A binder that settles on the strands of a protein has to satisfy two kinds of chemistry at once. Nonpolar side chains offer surface to bury, while the polar side chains and backbone groups among them need new partners for any water they lose. The site considered here, on a YbjQ family protein from Enterocloster, posed this problem to a minibinder of 83 residues.

The target sequence, possibly one domain of the protein, was: MATCKCCDKKLGLLVGSNKLSDEYDEPMCDGCFYKFKTQLNIVEQSKDKYCLEINYENAVATIKKCNFSEDSTNYILSFAESLKQTVLDKLQQDIVNKTEEALRVEKEAEQKLQFKRLMDNHLMTTGYYFDGYRIKGYNGVISGSVVLGTGFLSEFGASISDLFGSQSELFSDKLETARELALKNLVKKSAQNSGNAIIGIDFDYITFSNNMIGVVANGTSVVVEKIEQGEG

The starting binder was: SEKKRLRKHFQVSEGLYDQAMDAKADGDDKKYNATMNTLKMASRYIVDEKKGEPEFAGLSIDASPFEEFHARMLAALRKMLAQ

Predicted complex (target, then binder):
């Protein structure tokens, strides 16, 4: 009659599933087998290095109390040590990942602030130069656009040419708002190209059959720098 | 001219798409949805106007996800502008 290798209690005839592995078949009662499994699960679930060390030592102590063969003891101790190392590696990787994420978030915030400053301080002209500045580079032709809402022209009952000719105050106010928004979009495009100024600004418009008006601001994105007084 | 008008359509379409993506990144769902609807309406107009042209054959805003439709529509416009 077999006895539990961990507590020496007599075992029933059917205990075949309570074993270390298929190769290391050490008979255990349900209570000891459950306690053993629980201790290994507690090692696996350790939340920090301090808990991991304590939980590992408790599992090793439990293993060493049992009357396992030398081969079975070496097997399960090696398994427990491998589990400890796996958990340790995961805990260390989690710290690295959290640190890298925090640094990434901070860097993104700094870049967003720098981009906003570039947009807010952007120089603009319909001309081709700025007094007191020199052009260091040309970033190419850019555009920014906005569309006034659906049904705009049908509300007025007129073509876009008729509205321009009528000098409508409401229509003029909406167009000025659209021009301001198109300029904002143009500045964003220039800043995305690493420009700090825009020259040659010009506006175009498009009407759609759905009575929408598109306003396009065009310009050349440039990099300018202030001419220092002693350079002359 | 027809080519100058199509170039302005191309500029407006690209601008609206960029504005929608910026709104999405900012979490502004109201602006995103409004901008995408405007883009869809403008795109529908362009496709309906050009439905007889070979470059626009088979385009339907209802037949595919709108982002895929938009990319195909811009490619068709780019091809016509290159002629």
């Amino acid at each position: 009659m077999a006895t539990c290798k961990c507590c020496d209690k007599k075992l029933g005839l059917l205990v075949g599933s309570n074993k270390l592995s298929d190769e290391y078949d050490e008979p255990m009662c349900d209570g000891c087998f459950y306690k053993f499994k629980t201790q290994l699960n507690i090692v696996e679930q350790s939340k920090d290095k301090y808990c991991l060390e304590i939980n590992y030592e408790n599992a090793v102590a439990t293993i060493k109390k049992c009357n396992f063969s030398e081969d079975s003891t070496n097997y399960i101790l090696s398994f427990a040590e491998s589990l400890k190392q796996t958990v340790l590696d995961k805990l260390q990787q989690d710290i690295v990942n959290k640190t890298e994420e925090a640094l990434r978030v901070e860097k993104e915030a700094e870049q967003k602030l720098q981009f906003k400053r570039l947009m807010d301080n952007h120089l603009m002209t319909t001309g081709y130069y700025f007094d007191g500045y020199r052009i260091k580079g040309y970033n190419g032709v850019i555009s920014g656009s906005v569309v006034l809402g659906t049904g705009f022209l049908s509300e007025f009952g007129a073509s876009i040419s008729d509205l321009f000719g009528s000098q409508s105050e409401l229509f003029s106010d909406k167009l000025e708002t659209a021009r301001e928004l198109a300029l904002k979009n143009l500045v964003k495009k220039s800043a995305q190209n690493s420009g700090n100024a825009i020259i040659g600004i010009d506006f175009d418009y498009i009407t759609f059959s759905n009575n929408m008006i598109g306003v396009v601001a065009n310009g050349t994105s440039v990099v300018v720098e202030k001419i220092e007084q002693g350079e002359g | 001219s027809e080519k100058k008008r199509l170039r302005k359509h191309f500029q407006v379409s690209e601008g609206l798409y960029d504005q929608a993506m910026d709104a999405k990144a900012d979490g502004d769902d109201k602006k995103y949805n409004a901008t995408m609807n405007t883009l869809k309406m403008a795109s529908r107009y362009i496709v309906d106007e050009k439905k007889g042209e070979p470059e626009f054959a088979g385009l339907s805003i209802d037949a595919s996800p709108f982002e895929e439709f938009h990319a195909r529509m811009l490619a068709a416009l780019r091809k016509m502008l290159a002629q």

Every complex described was a computed model, and every binding outcome a prediction drawn from it rather than a measurement.

At the start, the binder's first helix laid Lys8, His9, Val12 and Leu16 across a strand surface that included the target's Ile206, Phe208 and Val147, while Gln11, Gln19 and Asp22 of the same helix made polar contacts. The second helix added packing through Thr38, Met41, Ala42 and Tyr45. Each variant was made from the best design so far, the incumbent, and compared with it. All mutations were in the binder, and all residues numbered above 83 belong to the target.

Predicted binding to the target under Q19H was impaired. Gln19, in the first helix, had formed a hydrogen bond to the backbone of the target's Ser145, and the variant could not be placed with confidence. Histidine can also form hydrogen bonds, but its rigid ring probably could not reproduce the reach and angle of the flexible amide.

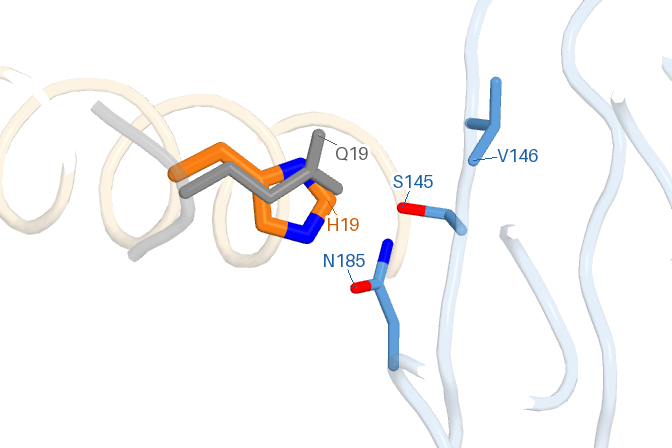
Q19H is shown with target Ser145, Val146 and Asn185; in the close-ups the old side chain is gray, the new one orange and the target's residues blue. Throughout, dashed lines are the polar contacts of just the one model drawn; the text follows the consensus of the predictions, so the two can differ.

G15Q was likely, relative to the incumbent, to be detrimental to modelled binding. Gly15 of the first helix had only grazed Ser145, and no reliable arrangement emerged with glutamine. A glycine that makes little contact may still matter because it leaves room for a helix to approach a strand.

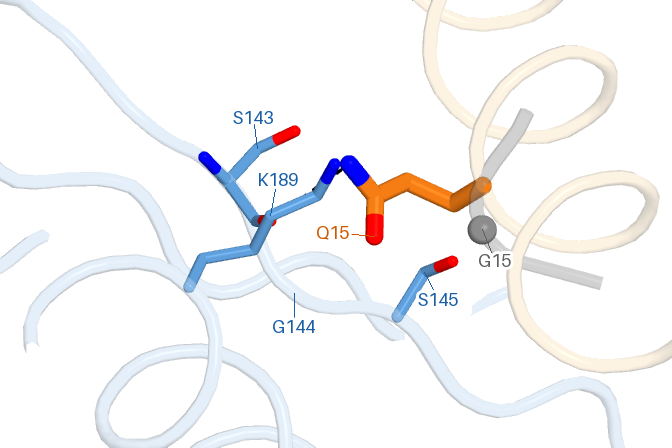
G15Q is shown with target Ser143, Gly144, Ser145 and Lys189.

When D22P was tried, binding dropped, according to the model. The mutation removed the carboxylate that had paired with the target's Lys188, and the binder's placement became uncertain. Proline, which lacks a backbone amide hydrogen, may also have disturbed the first helix.

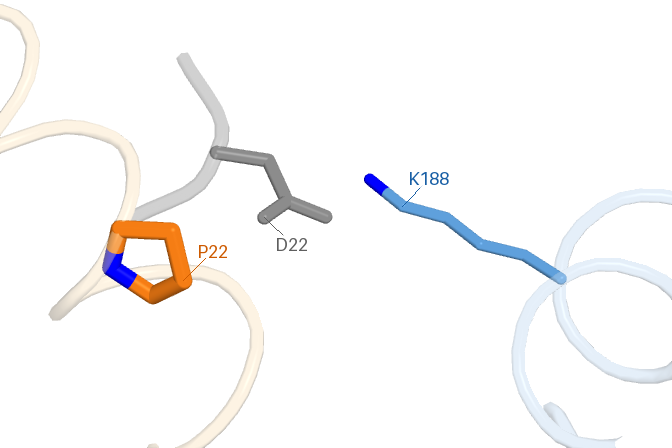
D22P is shown with target Lys188.

Next came L16K, which tended to worsen predicted binding. Leu16 had rested against Val147, a match of two aliphatic groups, whereas the lysine variant found no convincing fit. The cost of drawing a charged amine out of water and against a nonpolar surface was a plausible cause.

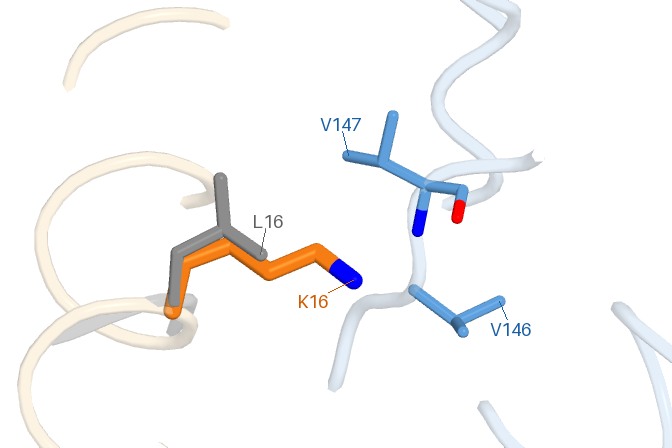
L16K is laid onto the earlier design's pose, with target Val146 and Val147.

The Q11V+D18R+A42E variant's affinity was estimated to be far lower than that of the incumbent. Gln11 had lain against Ser143 and Val216 and hydrogen-bonded to Asn218, Asp18 had brushed Lys189, and Ala42 had touched Phe208. Valine could not keep the hydrogen bond, arginine would bring like charges together, and glutamate would put an acid by an aromatic face. The complex was not confidently modelled, and the loss could not be assigned to any one mutation.

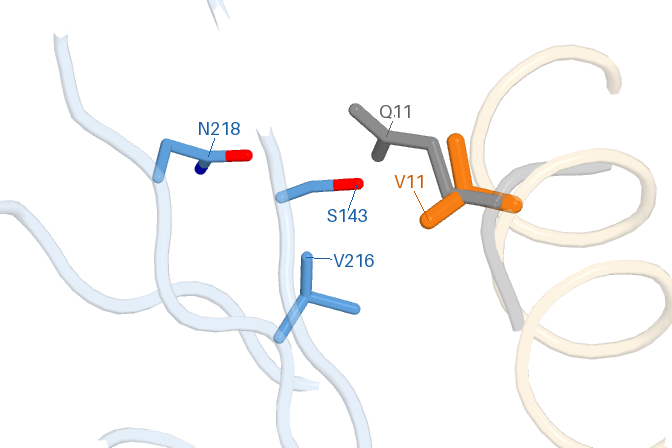
Q11V is laid onto the earlier design's pose, with target Ser143, Val216 and Asn218.

Computed binding under D22Y+A42Y+Y45W was severely impaired. The salt bridge from Asp22 to Lys188 was given up, and two second-helix residues that had shared Phe208 were both enlarged. Crowding around that ring may have contributed, although there was no dependable structure in which to check it.

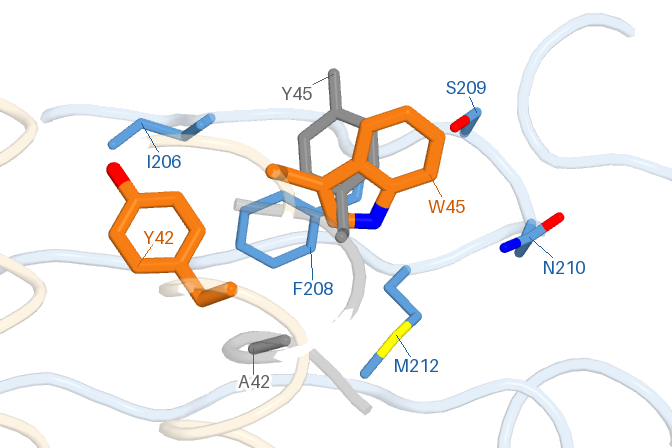
Y45W and A42Y are shown with target Ile206, Phe208, Ser209, Asn210 and Met212.

G52D was predicted to be beneficial for binding, and it was carried forward. Position 52 lay in a binder loop, where neither glycine nor aspartate kept any steady contact with the target. Elsewhere, Ile46 of the second helix gained packing against Phe208. Replacing a flexible glycine might have steadied the loop and the nearby helix, but the contacts did not establish a mechanism.

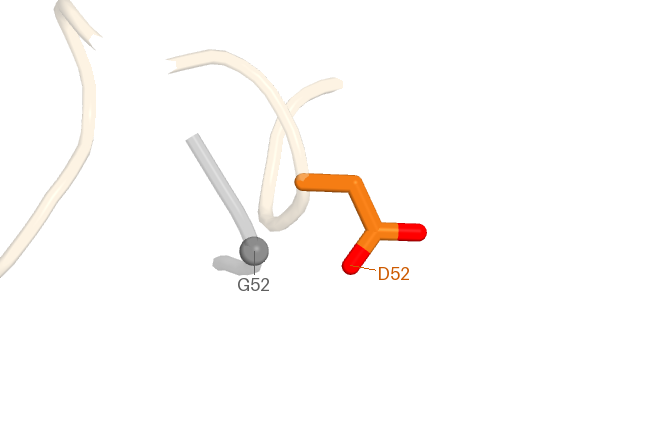
G52D is shown with no target residue close enough to be drawn.

When Q11N was tried on this new incumbent, modelled binding dropped sharply. Asparagine kept the contact with Ser143 but lost both the packing against Val216 and the hydrogen bond to Asn218. Since the two side chains carry the same amide and differ by one methylene, the position appeared to depend on reach.

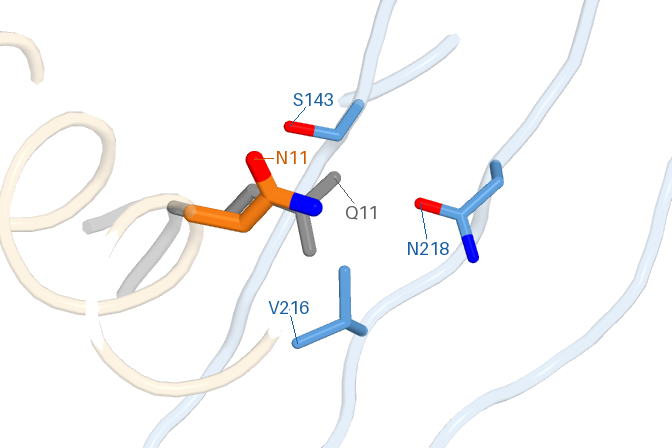
Q11N is shown with target Ser143, Val216 and Asn218.

The next case was D22Q, which tended to weaken computed binding. Where aspartate had formed a salt bridge with Lys188, glutamine made only glancing contact. A neutral amide seemed a poor substitute for a full negative charge opposite this lysine.

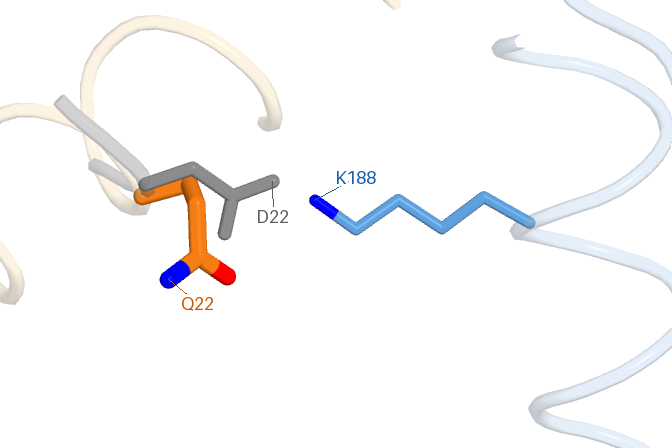
D22Q is shown with target Lys188.

The affinity of the K8N+V12L+M41V variant was estimated to be lower than the incumbent's. Asn8 stayed against Asp204 and Ile206, exchanging the incumbent's hydrogen bond to the Tyr205 backbone for one to Asp204, which also gained a salt bridge from binder Lys4. Leu12 reached beyond Phe208 to Val147, Ile206, Gly214 and Val216, while Val41 kept Met212 but lost Thr150.

Unmutated binder residues gave up contacts, however: His9 left Phe208, and Gln11 left both Val216 and Asn218. Wider packing in one place may have displaced the helix in another, though no single mutation could be held responsible.

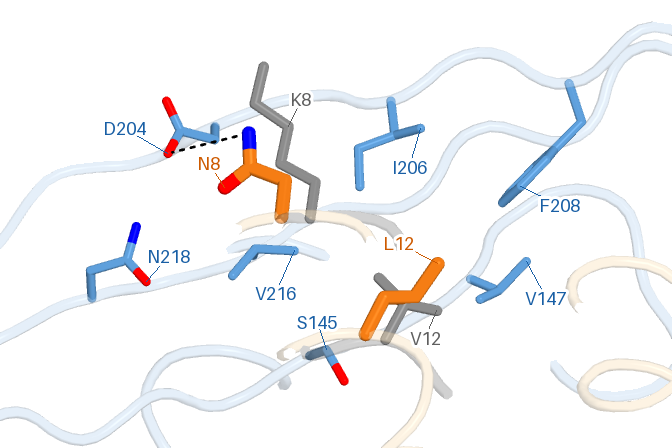
V12L and K8N are shown with target Ser145, Val147, Asp204, Ile206, Phe208, Val216 and Asn218.

Binding under V12Y was predicted to be greatly impaired. Val12 had sat against Phe208 in the middle of the first helix's contact face, and with tyrosine the binder had no well-defined position. The phenol ring was probably too large for the space between helix and strands.

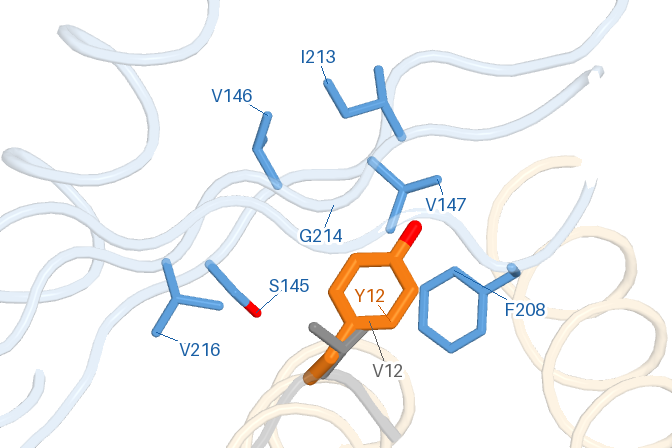
V12Y is laid onto the earlier design's pose, with target residues including Val147, Phe208, Gly214 and Val216.

K8Y was expected to be detrimental to binding relative to the incumbent. Tyrosine retained Asp204 and Ile206, added Val216, and hydrogen-bonded to Asp204 in place of the Tyr205 backbone. Binder Arg5 also gained a bond to the backbone of Thr207. Yet Gln11 again lost Val216 and Asn218, suggesting that the ring made its contacts at the expense of a valuable neighbor.

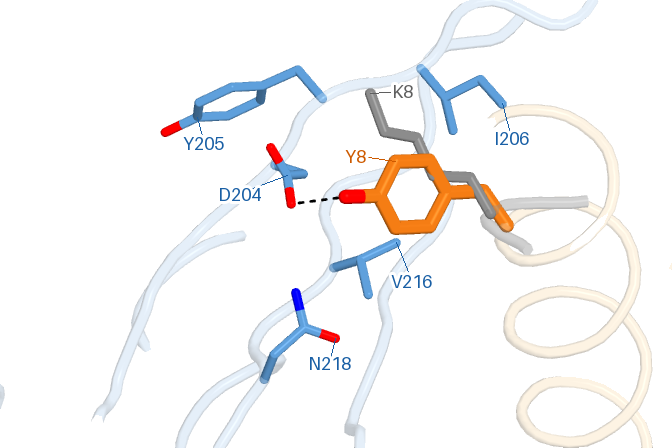
K8Y is shown with target Asp204, Tyr205, Ile206, Val216 and Asn218.

With V12M, binding fell steeply, according to the model. The valine contact with Phe208 gave way to a complex of uncertain geometry. Methionine is nonpolar and flexible, so hydrophobicity alone seemed insufficient. Together with the tyrosine variant and, less directly, the one containing leucine, this pointed to a need for compactness at position 12.

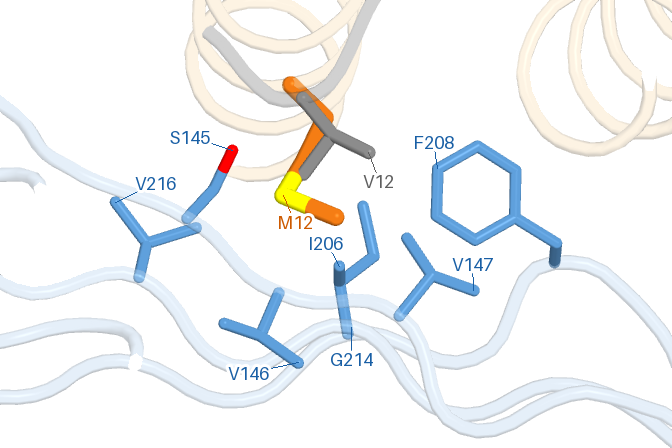
V12M is shown with target residues including Val147, Ile206, Phe208 and Val216.

Then came D22A, which tended to worsen binding in the model. Alanine made no lasting contact to replace the salt bridge with Lys188. Because alanine suits a helix well, the likeliest cause was the missing charge, a feature of every replacement tried at this position.

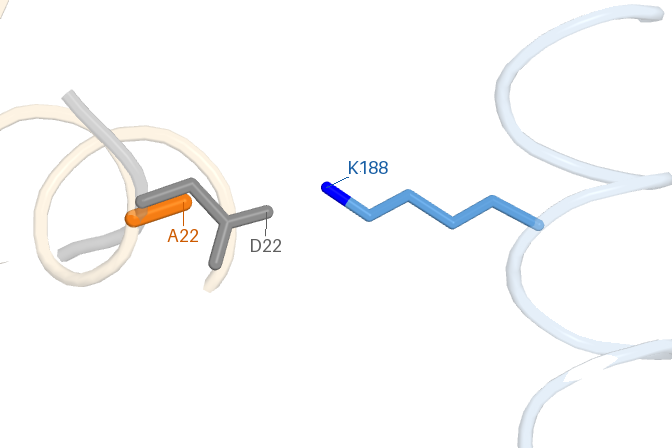
D22A is shown with target Lys188.

The K8L variant's affinity was estimated to be higher than that of the incumbent, and the mutation was kept alongside G52D. Leucine gave up the hydrogen bond to the Tyr205 backbone but packed against Val216 as well as Asp204 and Ile206. The binder's Lys4 and Arg7 both gained salt bridges to Asp204, and Gln11 held the contacts it had lost in the Asn8 and Tyr8 variants. The gain plausibly came from a division of labor, with a moderate aliphatic group covering the nonpolar surface while its neighbors met the charge.

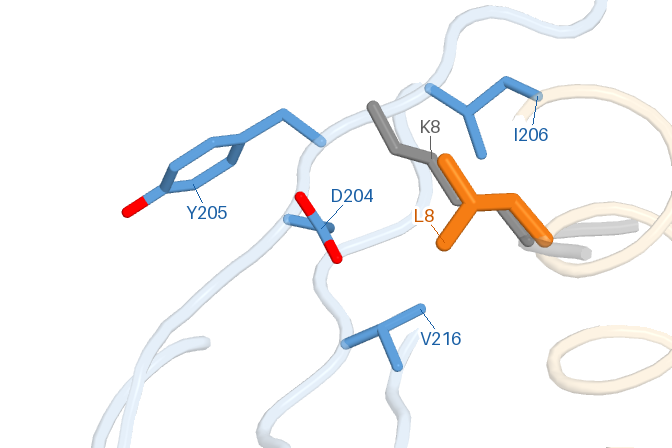
K8L is shown with target Asp204, Tyr205, Ile206 and Val216.

Predicted binding under R5M was essentially preserved, and the incumbent kept its arginine. Both residues lay against Ile206 from near the start of the first helix. That contact probably relied on the nonpolar stretch of the side chain, which methionine could also supply.

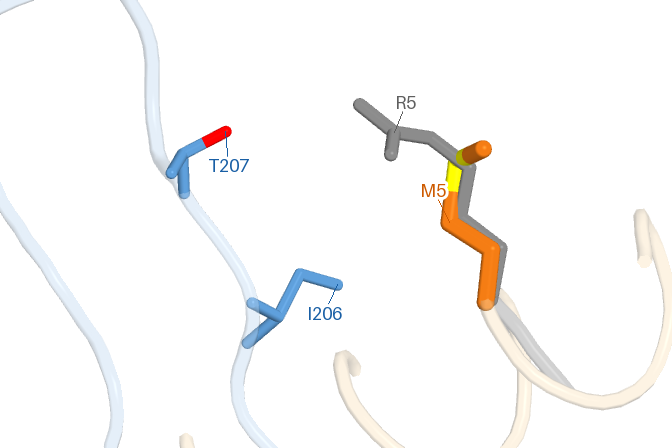
R5M is shown with target Ile206 and Thr207.

G15Y was likely, by the model's estimate, to be strongly detrimental to binding. Whereas glycine had scarcely met Ser145, tyrosine packed against it and against Asn185, to which it also hydrogen-bonded. Meanwhile Arg7 lost its salt bridge to Asp204, and Gln11 lost its packing against Ser143 and Val216. Bulk here may have levered the first helix away from the strands, a reading consistent with G15Q.

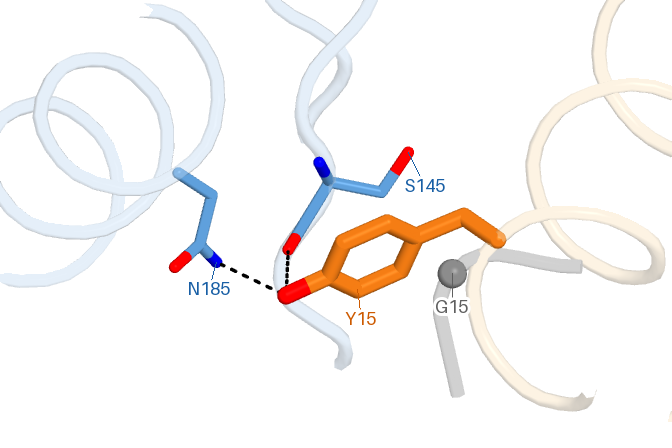
G15Y is shown with target Ser145 and Asn185.

When F10I+A42V+Y45S was tried, modelled binding rose, and all three mutations were retained. Position 10, in the first helix, had no persistent target contact before or after. In the second helix, Val42 extended alanine's contact with Phe208 to take in Val147 and Met212. Ser45 still touched Phe208, and replaced tyrosine's packing against Ser209 with hydrogen bonds to that residue's backbone and side chain. Binder Arg5 also gained a bond to the Thr207 backbone. Fuller nonpolar packing and better polar pairing could both have helped, but no variant separated their effects.

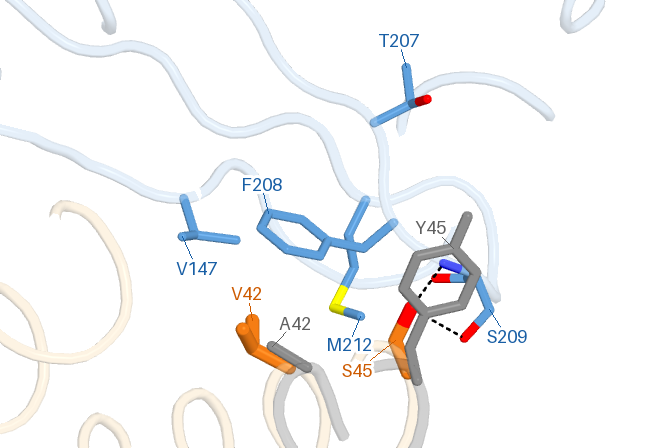
Y45S and A42V are shown with target Val147, Thr207, Phe208, Ser209 and Met212.

The best design overall thus carried K8L+F10I+A42V+Y45S+G52D. It ranked far above the start in predicted binding, and its interface was modelled with confidence.

Its sequence was: SEKKRLRLHIQVSEGLYDQAMDAKADGDDKKYNATMNTLKMVSRSIVDEKKDEPEFAGLSIDASPFEEFHARMLAALRKMLAQ

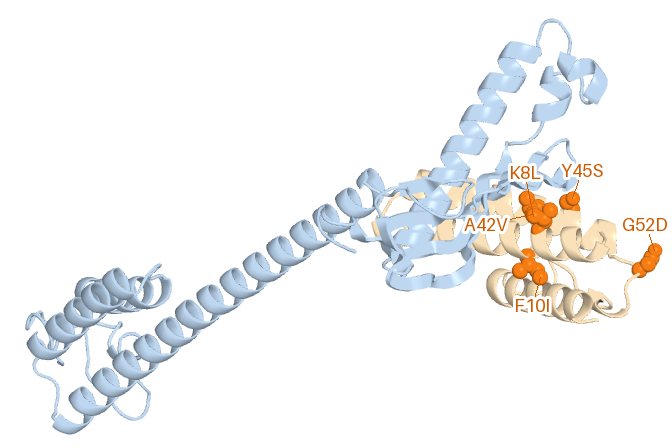
The whole final complex is shown with the target pale blue, the binder pale orange and the side chains that differ from the start as orange spheres.

The predictions favored a binder that covered the target's Val147, Ile206, Phe208, Met212 and Val216 with aliphatic side chains of modest size: leucine at binder positions 8 and 16, and valine at 12. Valine at 42 and a small hydrogen-bonding serine at 45 were favored as part of a combination. Around this core, the models preferred polar groups of suitable length and charge, with Gln11 reaching Asn218, Gln19 meeting the Ser145 backbone and Asp22 pairing with Lys188. The best design also set Asp18 against Lys189 and both Lys4 and Arg7 against Asp204, and it benefited from aspartate at loop position 52, away from the interface.

The predictions disfavored a charge at binder position 16, loss of the acid at 22, a shorter side chain at 11, and added bulk at 12 or in place of Gly15. On this surface, extra contacts were a poor bargain whenever they came with Gln11 drawn away from its partners.